User: The target is large ribosomal subunit protein uL22 from an unclassified Candidatus Omnitrophota, possibly just one domain of it: MIAKAKAKYLRISPQKIRLVTVLLKGMSTEKALAVLKSMNKKGAVYLEKVLHSAIANAKNRGFKEDKLFISKVTADPGPVLKRYRAASFGRATTIRKRTSHVLVELDTKEETLSKTNKGR

The starting binder is a nanobody, numbered sequentially along its chain: EVQLVESGGGLVQAGGSLGLSCSASGLTLSKTIAGWYRQAPGKQREFVARILTNGKTLYADTVKGRFTISRDNAKNTVYLQMNSLKPEDTAVYYCSSVSLDYGLYWGQGTLVTVSS

Co-folded model of the target and the binder:
Amino acid sequence: MIAKAKAKYLRISPQKIRLVTVLLKGMSTEKALAVLKSMNKKGAVYLEKVLHSAIANAKNRGFKEDKLFISKVTADPGPVLKRYRAASFGRATTIRKRTSHVLVELDTKEETLSKTNKGR
Amino acid sequence: EVQLVESGGGLVQAGGSLGLSCSASGLTLSKTIAGWYRQAPGKQREFVARILTNGKTLYADTVKGRFTISRDNAKNTVYLQMNSLKPEDTAVYYCSSVSLDYGLYWGQGTLVTVSS
């Protein structure tokens, strides 16, 4: 792992966002961005932003963007938010809004000696 | 009820060609990311090819230049043309469809065996 980014408290369920993360594992960052843009949905936008952050972190460490690939992408459960909704016919329902914590880790196909950090 | 049904698998000699198809019902493939994955015995299922909603295609490095994914929107069917087949292409091939609206669906799989 040479760079990562996280986003917490995303207003999308882990089950739903994992539909996307399954597609992205092992992909080059260029291909992953193309997939995310084609979905044009809020869950994909969250992942696109996290991926851009991870790419920026890798570039700041001197890695070439065209050599980057997704080594790990996970969606963990965050807090469940309870919302109250008045129902028709005099009934009330409680709705549960799941949240997610997303992690993206990048690695590089580029071979350099400084990338094999033995002190981590 | 959503169904993805693969067909076209079989036995083929190395260097040969084989075409797979996947017919969908219960969803519109052109509104999803459709694709093909494969699983060889004892290995994890791996990505092969994907066609995006805008028609852009993506391929695994191991098949690029040999395999072609396409989609026929009128028939609600996605295809995988496999050329220059190698023994390492032997696997069960799965059709997939994913969207955030409908979720992830898999076909039952079709076996492709490439003999030397």

Where do they meet?

Reply: Mainly along the target's helices. Binder CDR3 covers a hydrophobic patch around target Leu19, Val20 and Leu23, CDR2 lies against Ala34, Val35 and Ser38, and CDR1 touches Met39. Binder Asp61 and Asp101 form salt bridges with target Lys31 and Lys41, respectively. Every structure and binding outcome here is computed, and none is measured.

User: In CDR3, Val98 rests on target Leu19 and Leu23. Does Val98 to Trp leave binding unchanged?

Reply: No, predicted binding goes down. The candidate has no reliable docked arrangement, perhaps because tryptophan's double ring is too bulky here.

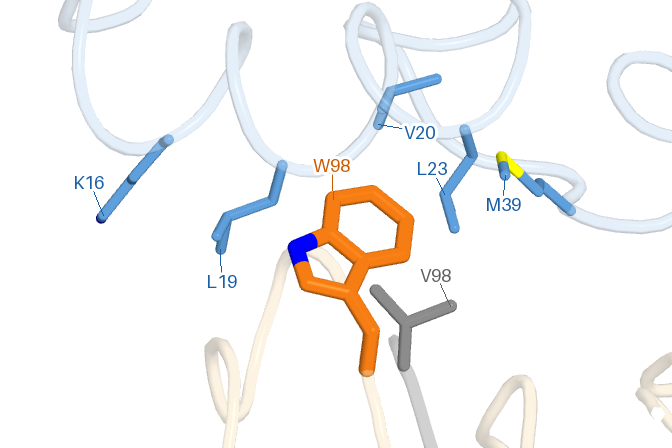
Val98 to Trp near target Leu19, Val20, Leu23 and Met39, with the old side chain gray, the new one orange and target residues blue. Only one of the repeated predictions is pictured each time, with dashes for its possible hydrogen bonds; the discussion ignores those that don't recur across predictions.

User: CDR3's Leu100 contacts target Lys16, Leu19, Val20, Lys41 and Gly43, while Tyr102 has no steady partner. Is Leu100 to Trp with Tyr102 to Glu an upgrade?

Reply: No, it's predicted to be a sideways move, so the starting design remains the current lead. Trp100 adds target Ile12, Met39 and Ala44 but leaves Leu19, and Glu102 finds no lasting contact. This spot seems to accommodate a large hydrophobic group.

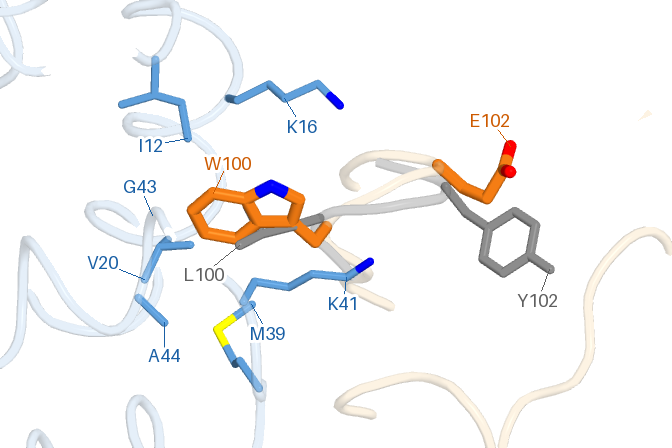
Leu100 to Trp and Tyr102 to Glu, with target Ile12, Lys16, Val20, Met39 and Lys41.

User: CDR2's Leu52 sits against target Ala34, Val35 and Ser38. Is the effect of Leu52 to Thr on affinity positive, negative or null?

Reply: Negative, in the prediction, and the complex cannot be modelled with confidence. Shorter, more polar threonine probably covers this largely nonpolar surface poorly.

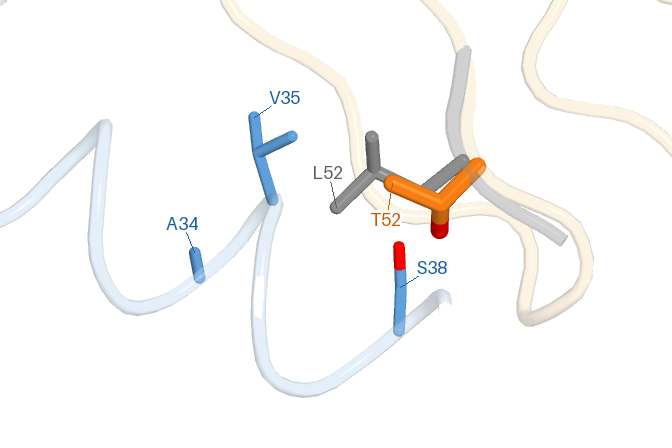
Leu52 to Thr, laid onto the earlier pose, with target Ala34, Val35 and Ser38.

User: CDR2's Arg50 grazes target Leu23, Met27 and Val35, and binder Tyr102 still lacks a partner. Does Arg50 to Leu with Tyr102 to Glu leave binding unchanged?

Reply: No, predicted binding goes up sharply, and both substitutions enter the current lead. Leu50 only brushes target Met27 and Val35, and Glu102 has no steady contact, but framework Tyr37 now meets target Leu23, and framework Phe47 meets target Met27. Removing a long, charged side chain may let these hydrophobic surfaces close together, though neither substitution is tested alone.

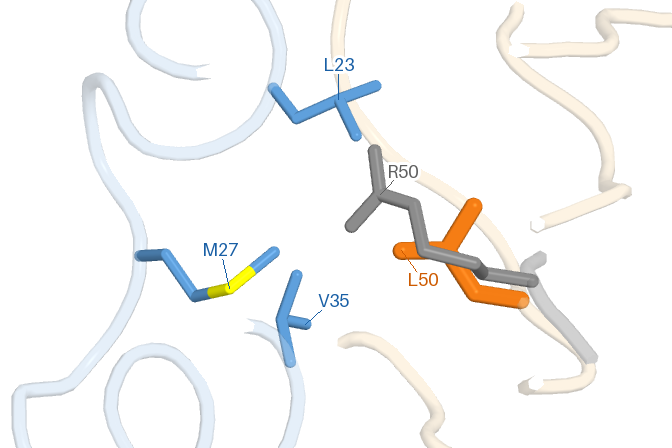
Arg50 to Leu, with target Leu23, Met27 and Val35.

User: Binder Val98 still lies on target Leu19 and Leu23. Is Val98 to Phe an upgrade over the current lead?

Reply: Yes, it's a predicted upgrade and is carried forward. Phe98 keeps both contacts and adds target Val20 and Met39. Binder Leu100 gains Met39 while giving up Lys16, Leu19 and Val20. Phenylalanine's shape may suit this site better than valine's, though the extra contacts need not be the cause.

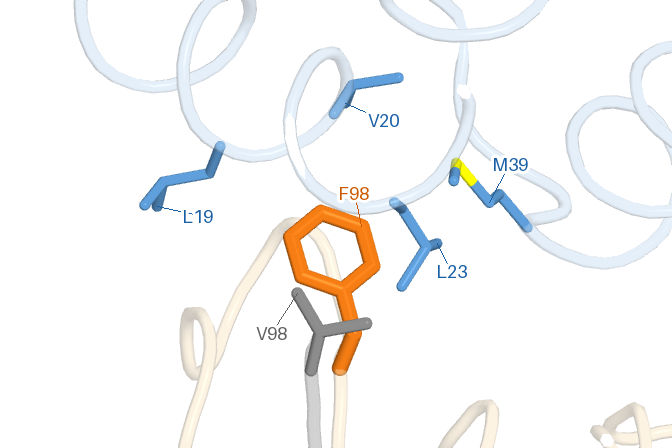
Val98 to Phe, with target Leu19, Val20, Leu23 and Met39.

User: CDR3's Leu104 leans on target Val22. Is the effect of Leu104 to Arg positive, negative or null?

Reply: Negative for predicted affinity. Arg104 leaves Val22 and merely skims target Leu23. Binder Tyr37 loses its hydrogen bond to Leu23's backbone, and binder Leu100 trades target Met39 for Val20. A charge probably suits this greasy edge poorly.

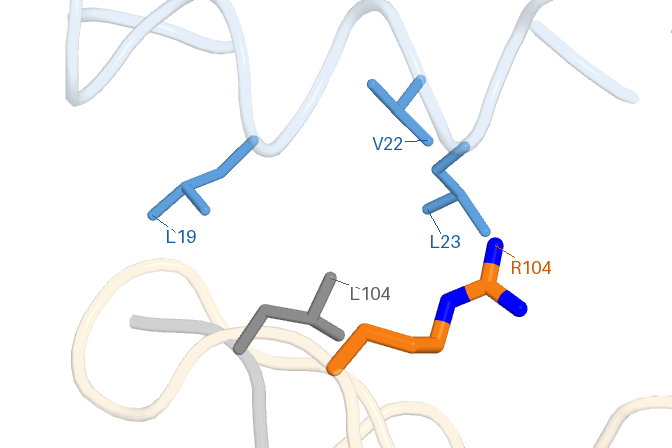
Leu104 to Arg, with target Leu19, Val22 and Leu23.

User: CDR2's Tyr59 hydrogen-bonds through its backbone to target Lys31. Does Tyr59 to Phe leave binding unchanged?

Reply: Yes, essentially unchanged in the prediction, so the current lead keeps tyrosine. Phe59 has only a glancing contact with Lys31, suggesting that neither the hydroxyl nor that backbone bond matters much.

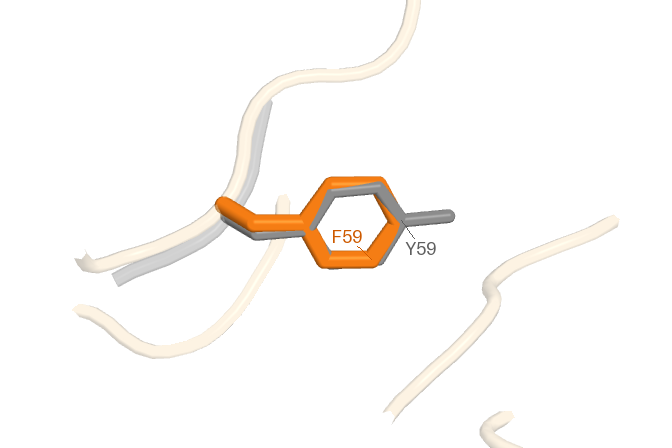
Tyr59 to Phe, with no target residue close enough to draw.

User: Binder Leu100 now touches target Met39 and Lys41. Is Leu100 to Asp an upgrade?

Reply: No, it's a predicted downgrade. Asp100 hydrogen-bonds to the backbone of target Asn40 and, through its own backbone, to Lys41, but leaves Met39. Binder Leu52 and Thr53 lose target Ser38, and binder Phe98 loses target Val20. The new polar bonds apparently cannot repay the lost packing.

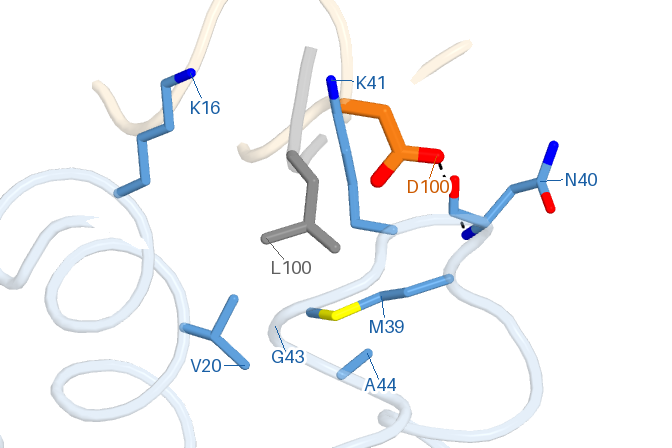
Leu100 to Asp, with target Met39, Asn40 and Lys41.

User: Binder Phe98 spans target Leu19, Val20, Leu23 and Met39, and CDR3's Gly103 just brushes Leu19. Is Phe98 to Val with Gly103 to Ser positive, negative or null?

Reply: Strongly negative, as predicted. Val98 retains only Leu23, Ser103 still grazes Leu19, and binder Leu100 loses Met39. Restoring valine undoes an earlier gain, and serine may also strain the loop, but their shares cannot be separated.

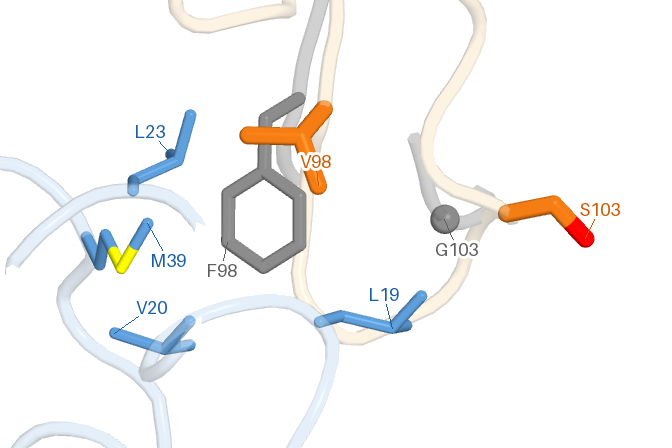
Phe98 to Val and Gly103 to Ser, with target Leu19, Val20, Leu23 and Met39.

User: CDR2's Thr57 makes no steady contact with the target. Does Thr57 to Ile leave binding unchanged?

Reply: No, predicted binding goes up, and Ile57 joins the current lead. It has no steady target contact either, so the contacts don't explain the gain.

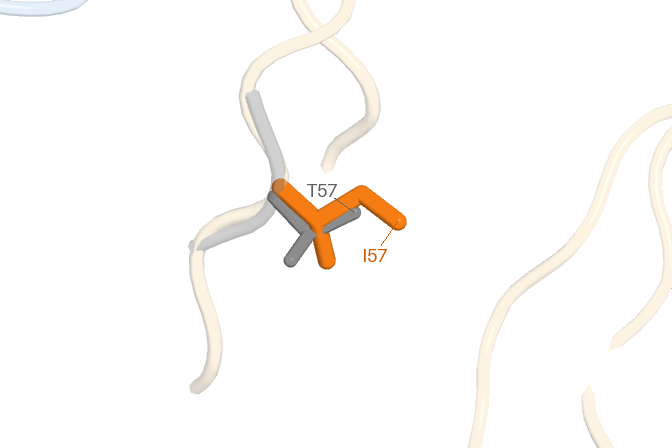
Thr57 to Ile, with no target residue near enough to show.

User: CDR2's Lys56 lies against target Ala34, and binder Leu100 against target Met39 and Lys41. Is Lys56 to Val with Leu100 to Gln an upgrade?

Reply: No, it's a downgrade in the prediction. Val56 loses touch with the target, and Gln100 keeps only Lys41. Valine may be too short and glutamine too polar, and either could be responsible.

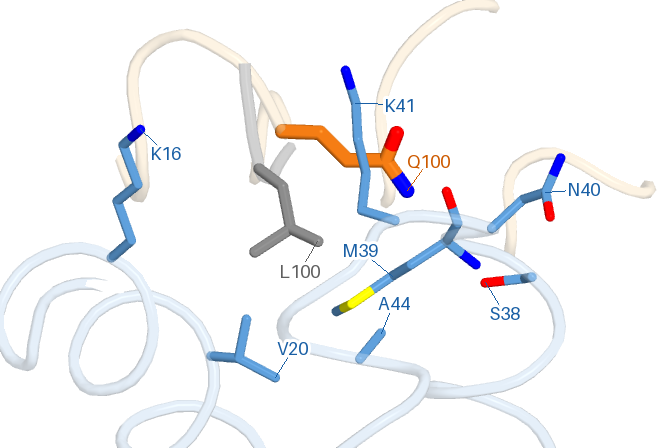
Leu100 to Gln, with target Ser38, Met39, Asn40 and Lys41.

User: Take binder Phe98, on target Leu19, Val20, Leu23 and Met39. Is Phe98 to Ala positive, negative or null?

Reply: Null, as far as predicted affinity goes, and the current lead keeps phenylalanine. Ala98 touches only Leu23, so the ring's wider coverage appears dispensable. Phenylalanine's earlier gain may owe more to removing valine.

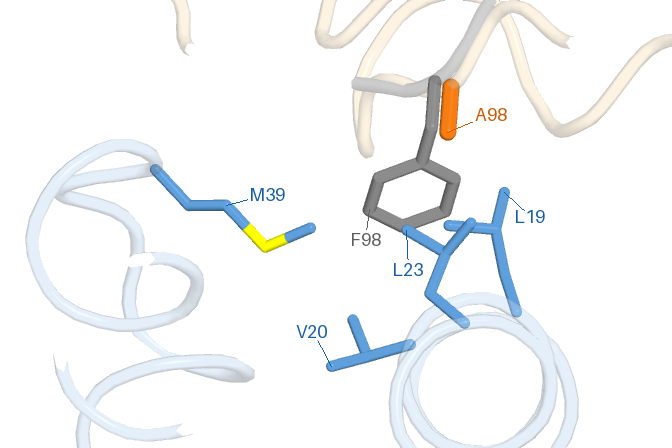
Phe98 to Ala, with target Leu19, Val20, Leu23 and Met39.

User: CDR2's Thr53 hydrogen-bonds to the backbone of target Ser38. Does Thr53 to Leu leave binding unchanged?

Reply: Yes, predicted binding is about the same, and threonine stays. Leu53 cannot make that side-chain bond but nestles against Ser38, which may compensate.

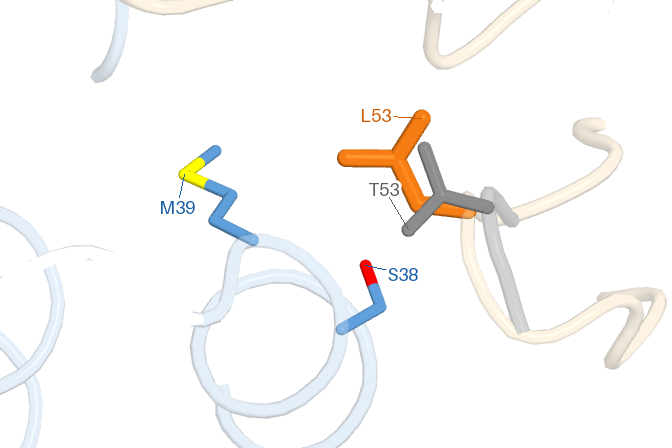
Thr53 to Leu, with target Ser38 and Met39.

User: Binder Leu52 still covers target Ala34, Val35 and Ser38. Is Leu52 to Trp an upgrade?

Reply: No, it's a large predicted downgrade, with no trustworthy binding orientation. Tryptophan probably crowds the helix. Since threonine also falls short, this position seems to need both nonpolar character and a close fit in size.

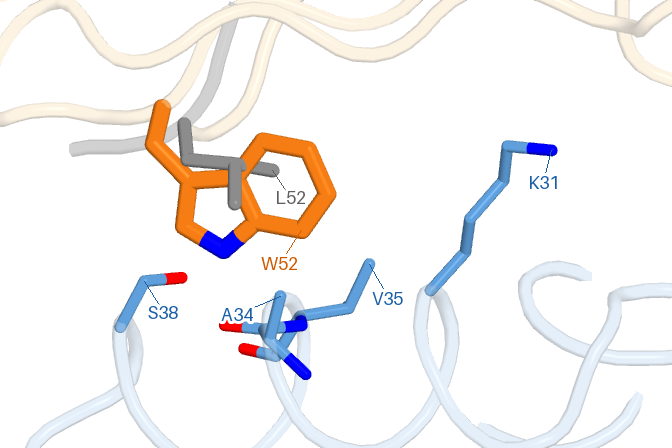
Leu52 to Trp, laid onto the earlier pose, with target Lys31, Ala34, Val35 and Ser38.

User: Binder Gly103 lightly touches target Leu19. Is Gly103 to Val positive, negative or null?

Reply: Negative, by a wide predicted margin. Val103 has no steady partner, and contacts shift elsewhere. Binder Phe47, Lys56 and Phe98 lose target Lys31, Ala34 and Val20, respectively. Binder Tyr59 gains a backbone bond to Lys31, while binder Leu100 and Glu102 make new contacts with target Lys41. Glycine may permit a loop shape that side chains disturb, which also fits the serine candidate.

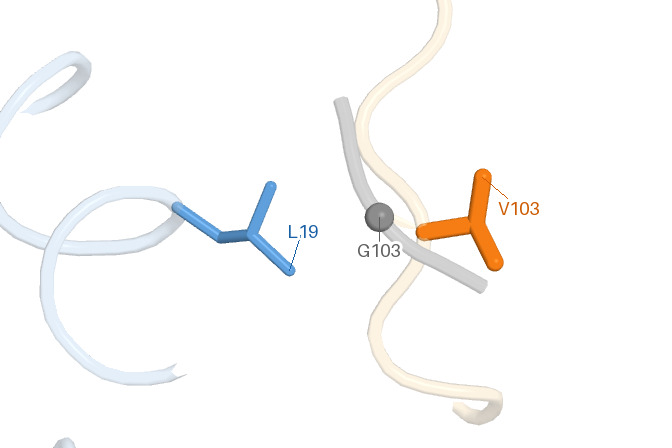
Gly103 to Val, with target Leu19.

User: CDR1's Ile33 presses on target Met39, and binder Tyr59 now only grazes target Lys31. Does Ile33 to Leu with Tyr59 to Ser leave binding unchanged?

Reply: No, predicted binding goes down. Leu33 only skims target Leu23, Val35, Ser38 and Met39. Ser59 makes a backbone hydrogen bond to Lys31, and binder Lys56 loses target Ala34. Looser packing at 33 could be the cause, but so could losing the ring at 59.

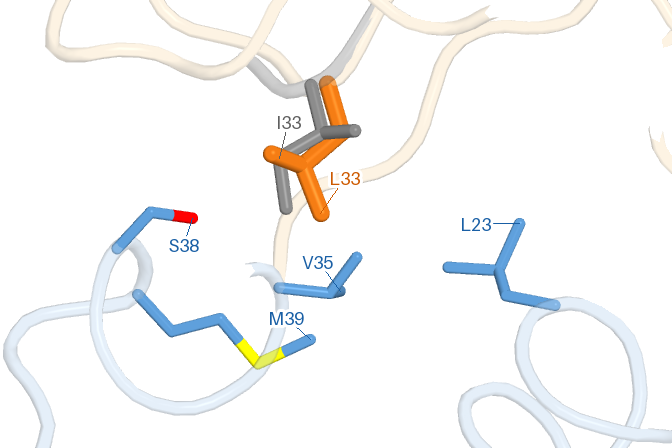
Ile33 to Leu, with target Leu23, Val35, Ser38 and Met39.

User: Binder Phe98 still reaches target Leu19, Val20, Leu23 and Met39. Is Phe98 to Ile an upgrade?

Reply: No, it's predicted to be a downgrade. Ile98 touches only Leu23, and binder Leu100 swaps Met39 for Val20. Alanine makes the same lone contact without a penalty, so shape is a likelier explanation. Isoleucine and valine both branch at the beta carbon, next to the backbone, which may fit badly here.

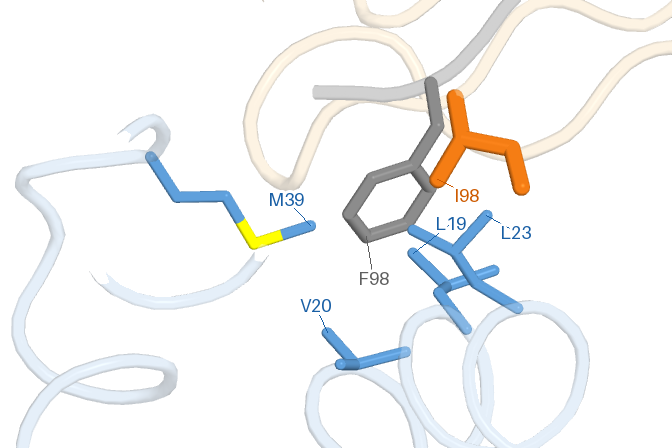
Phe98 to Ile, with target Leu19, Val20, Leu23 and Met39.

User: Binder Leu52 rests on target Ala34, Val35 and Ser38, and CDR3's Asp101 pairs with target Lys41. Is Leu52 to Ser with Asp101 to Met positive, negative or null?

Reply: Strongly negative in the prediction, and no dependable complex emerges. The candidate removes both a hydrophobic contact and a salt bridge. Other substitutions at 52 hurt on their own, so this says little about Asp101 alone.

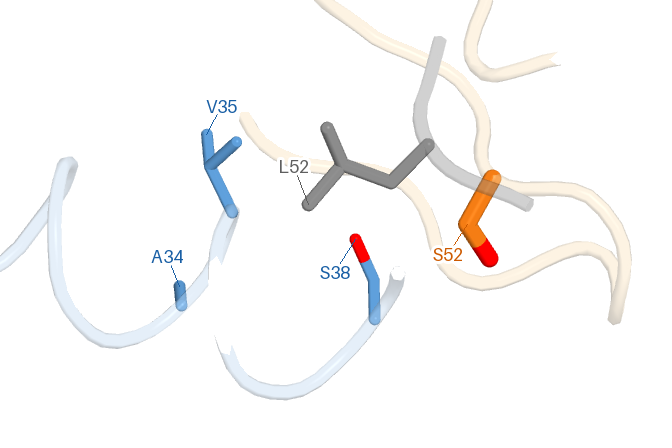
Leu52 to Ser, with target Ala34, Val35 and Ser38.

User: Which design comes out best overall?

Reply: The one carrying Arg50 to Leu, Thr57 to Ile, Val98 to Phe and Tyr102 to Glu. It is predicted to bind far better than the start, with moderate confidence in its interface. Its sequence is: EVQLVESGGGLVQAGGSLGLSCSASGLTLSKTIAGWYRQAPGKQREFVALILTNGKILYADTVKGRFTISRDNAKNTVYLQMNSLKPEDTAVYYCSSFSLDEGLYWGQGTLVTVSS

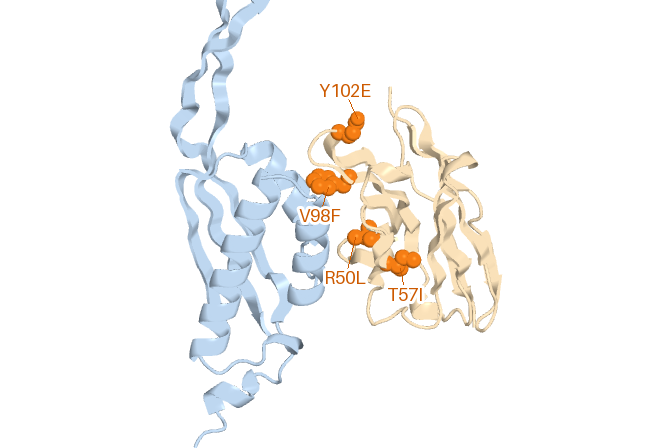
The whole final complex, with the target pale blue, the binder pale orange and side chains that differ from the start as orange spheres.

User: What does this target want from a binder?

Reply: The predictions favor well-fitted nonpolar side chains against its helices. On the binder, that means leucine at 52 against target Ala34, Val35 and Ser38, a hydrophobic residue at 100 near target Met39 and Lys41, and leucine at 104 on target Val22. Position 98, over target Leu23, does best with phenylalanine or alanine.

They also favor Leu50 together with Glu102, a combination that brings binder Tyr37 and Phe47 onto target Leu23 and Met27, and Ile57 for reasons that remain unclear. Binder Ile33 on target Met39 and the salt bridges from binder Asp61 and Asp101 to target lysines persist, though their separate contributions are unknown. Binder position 53 tolerates leucine, and 59 tolerates phenylalanine.

The predictions argue against tryptophan or small polar residues at 52, valine, isoleucine or tryptophan at 98, polar residues at 100, arginine at 104, and replacing Gly103.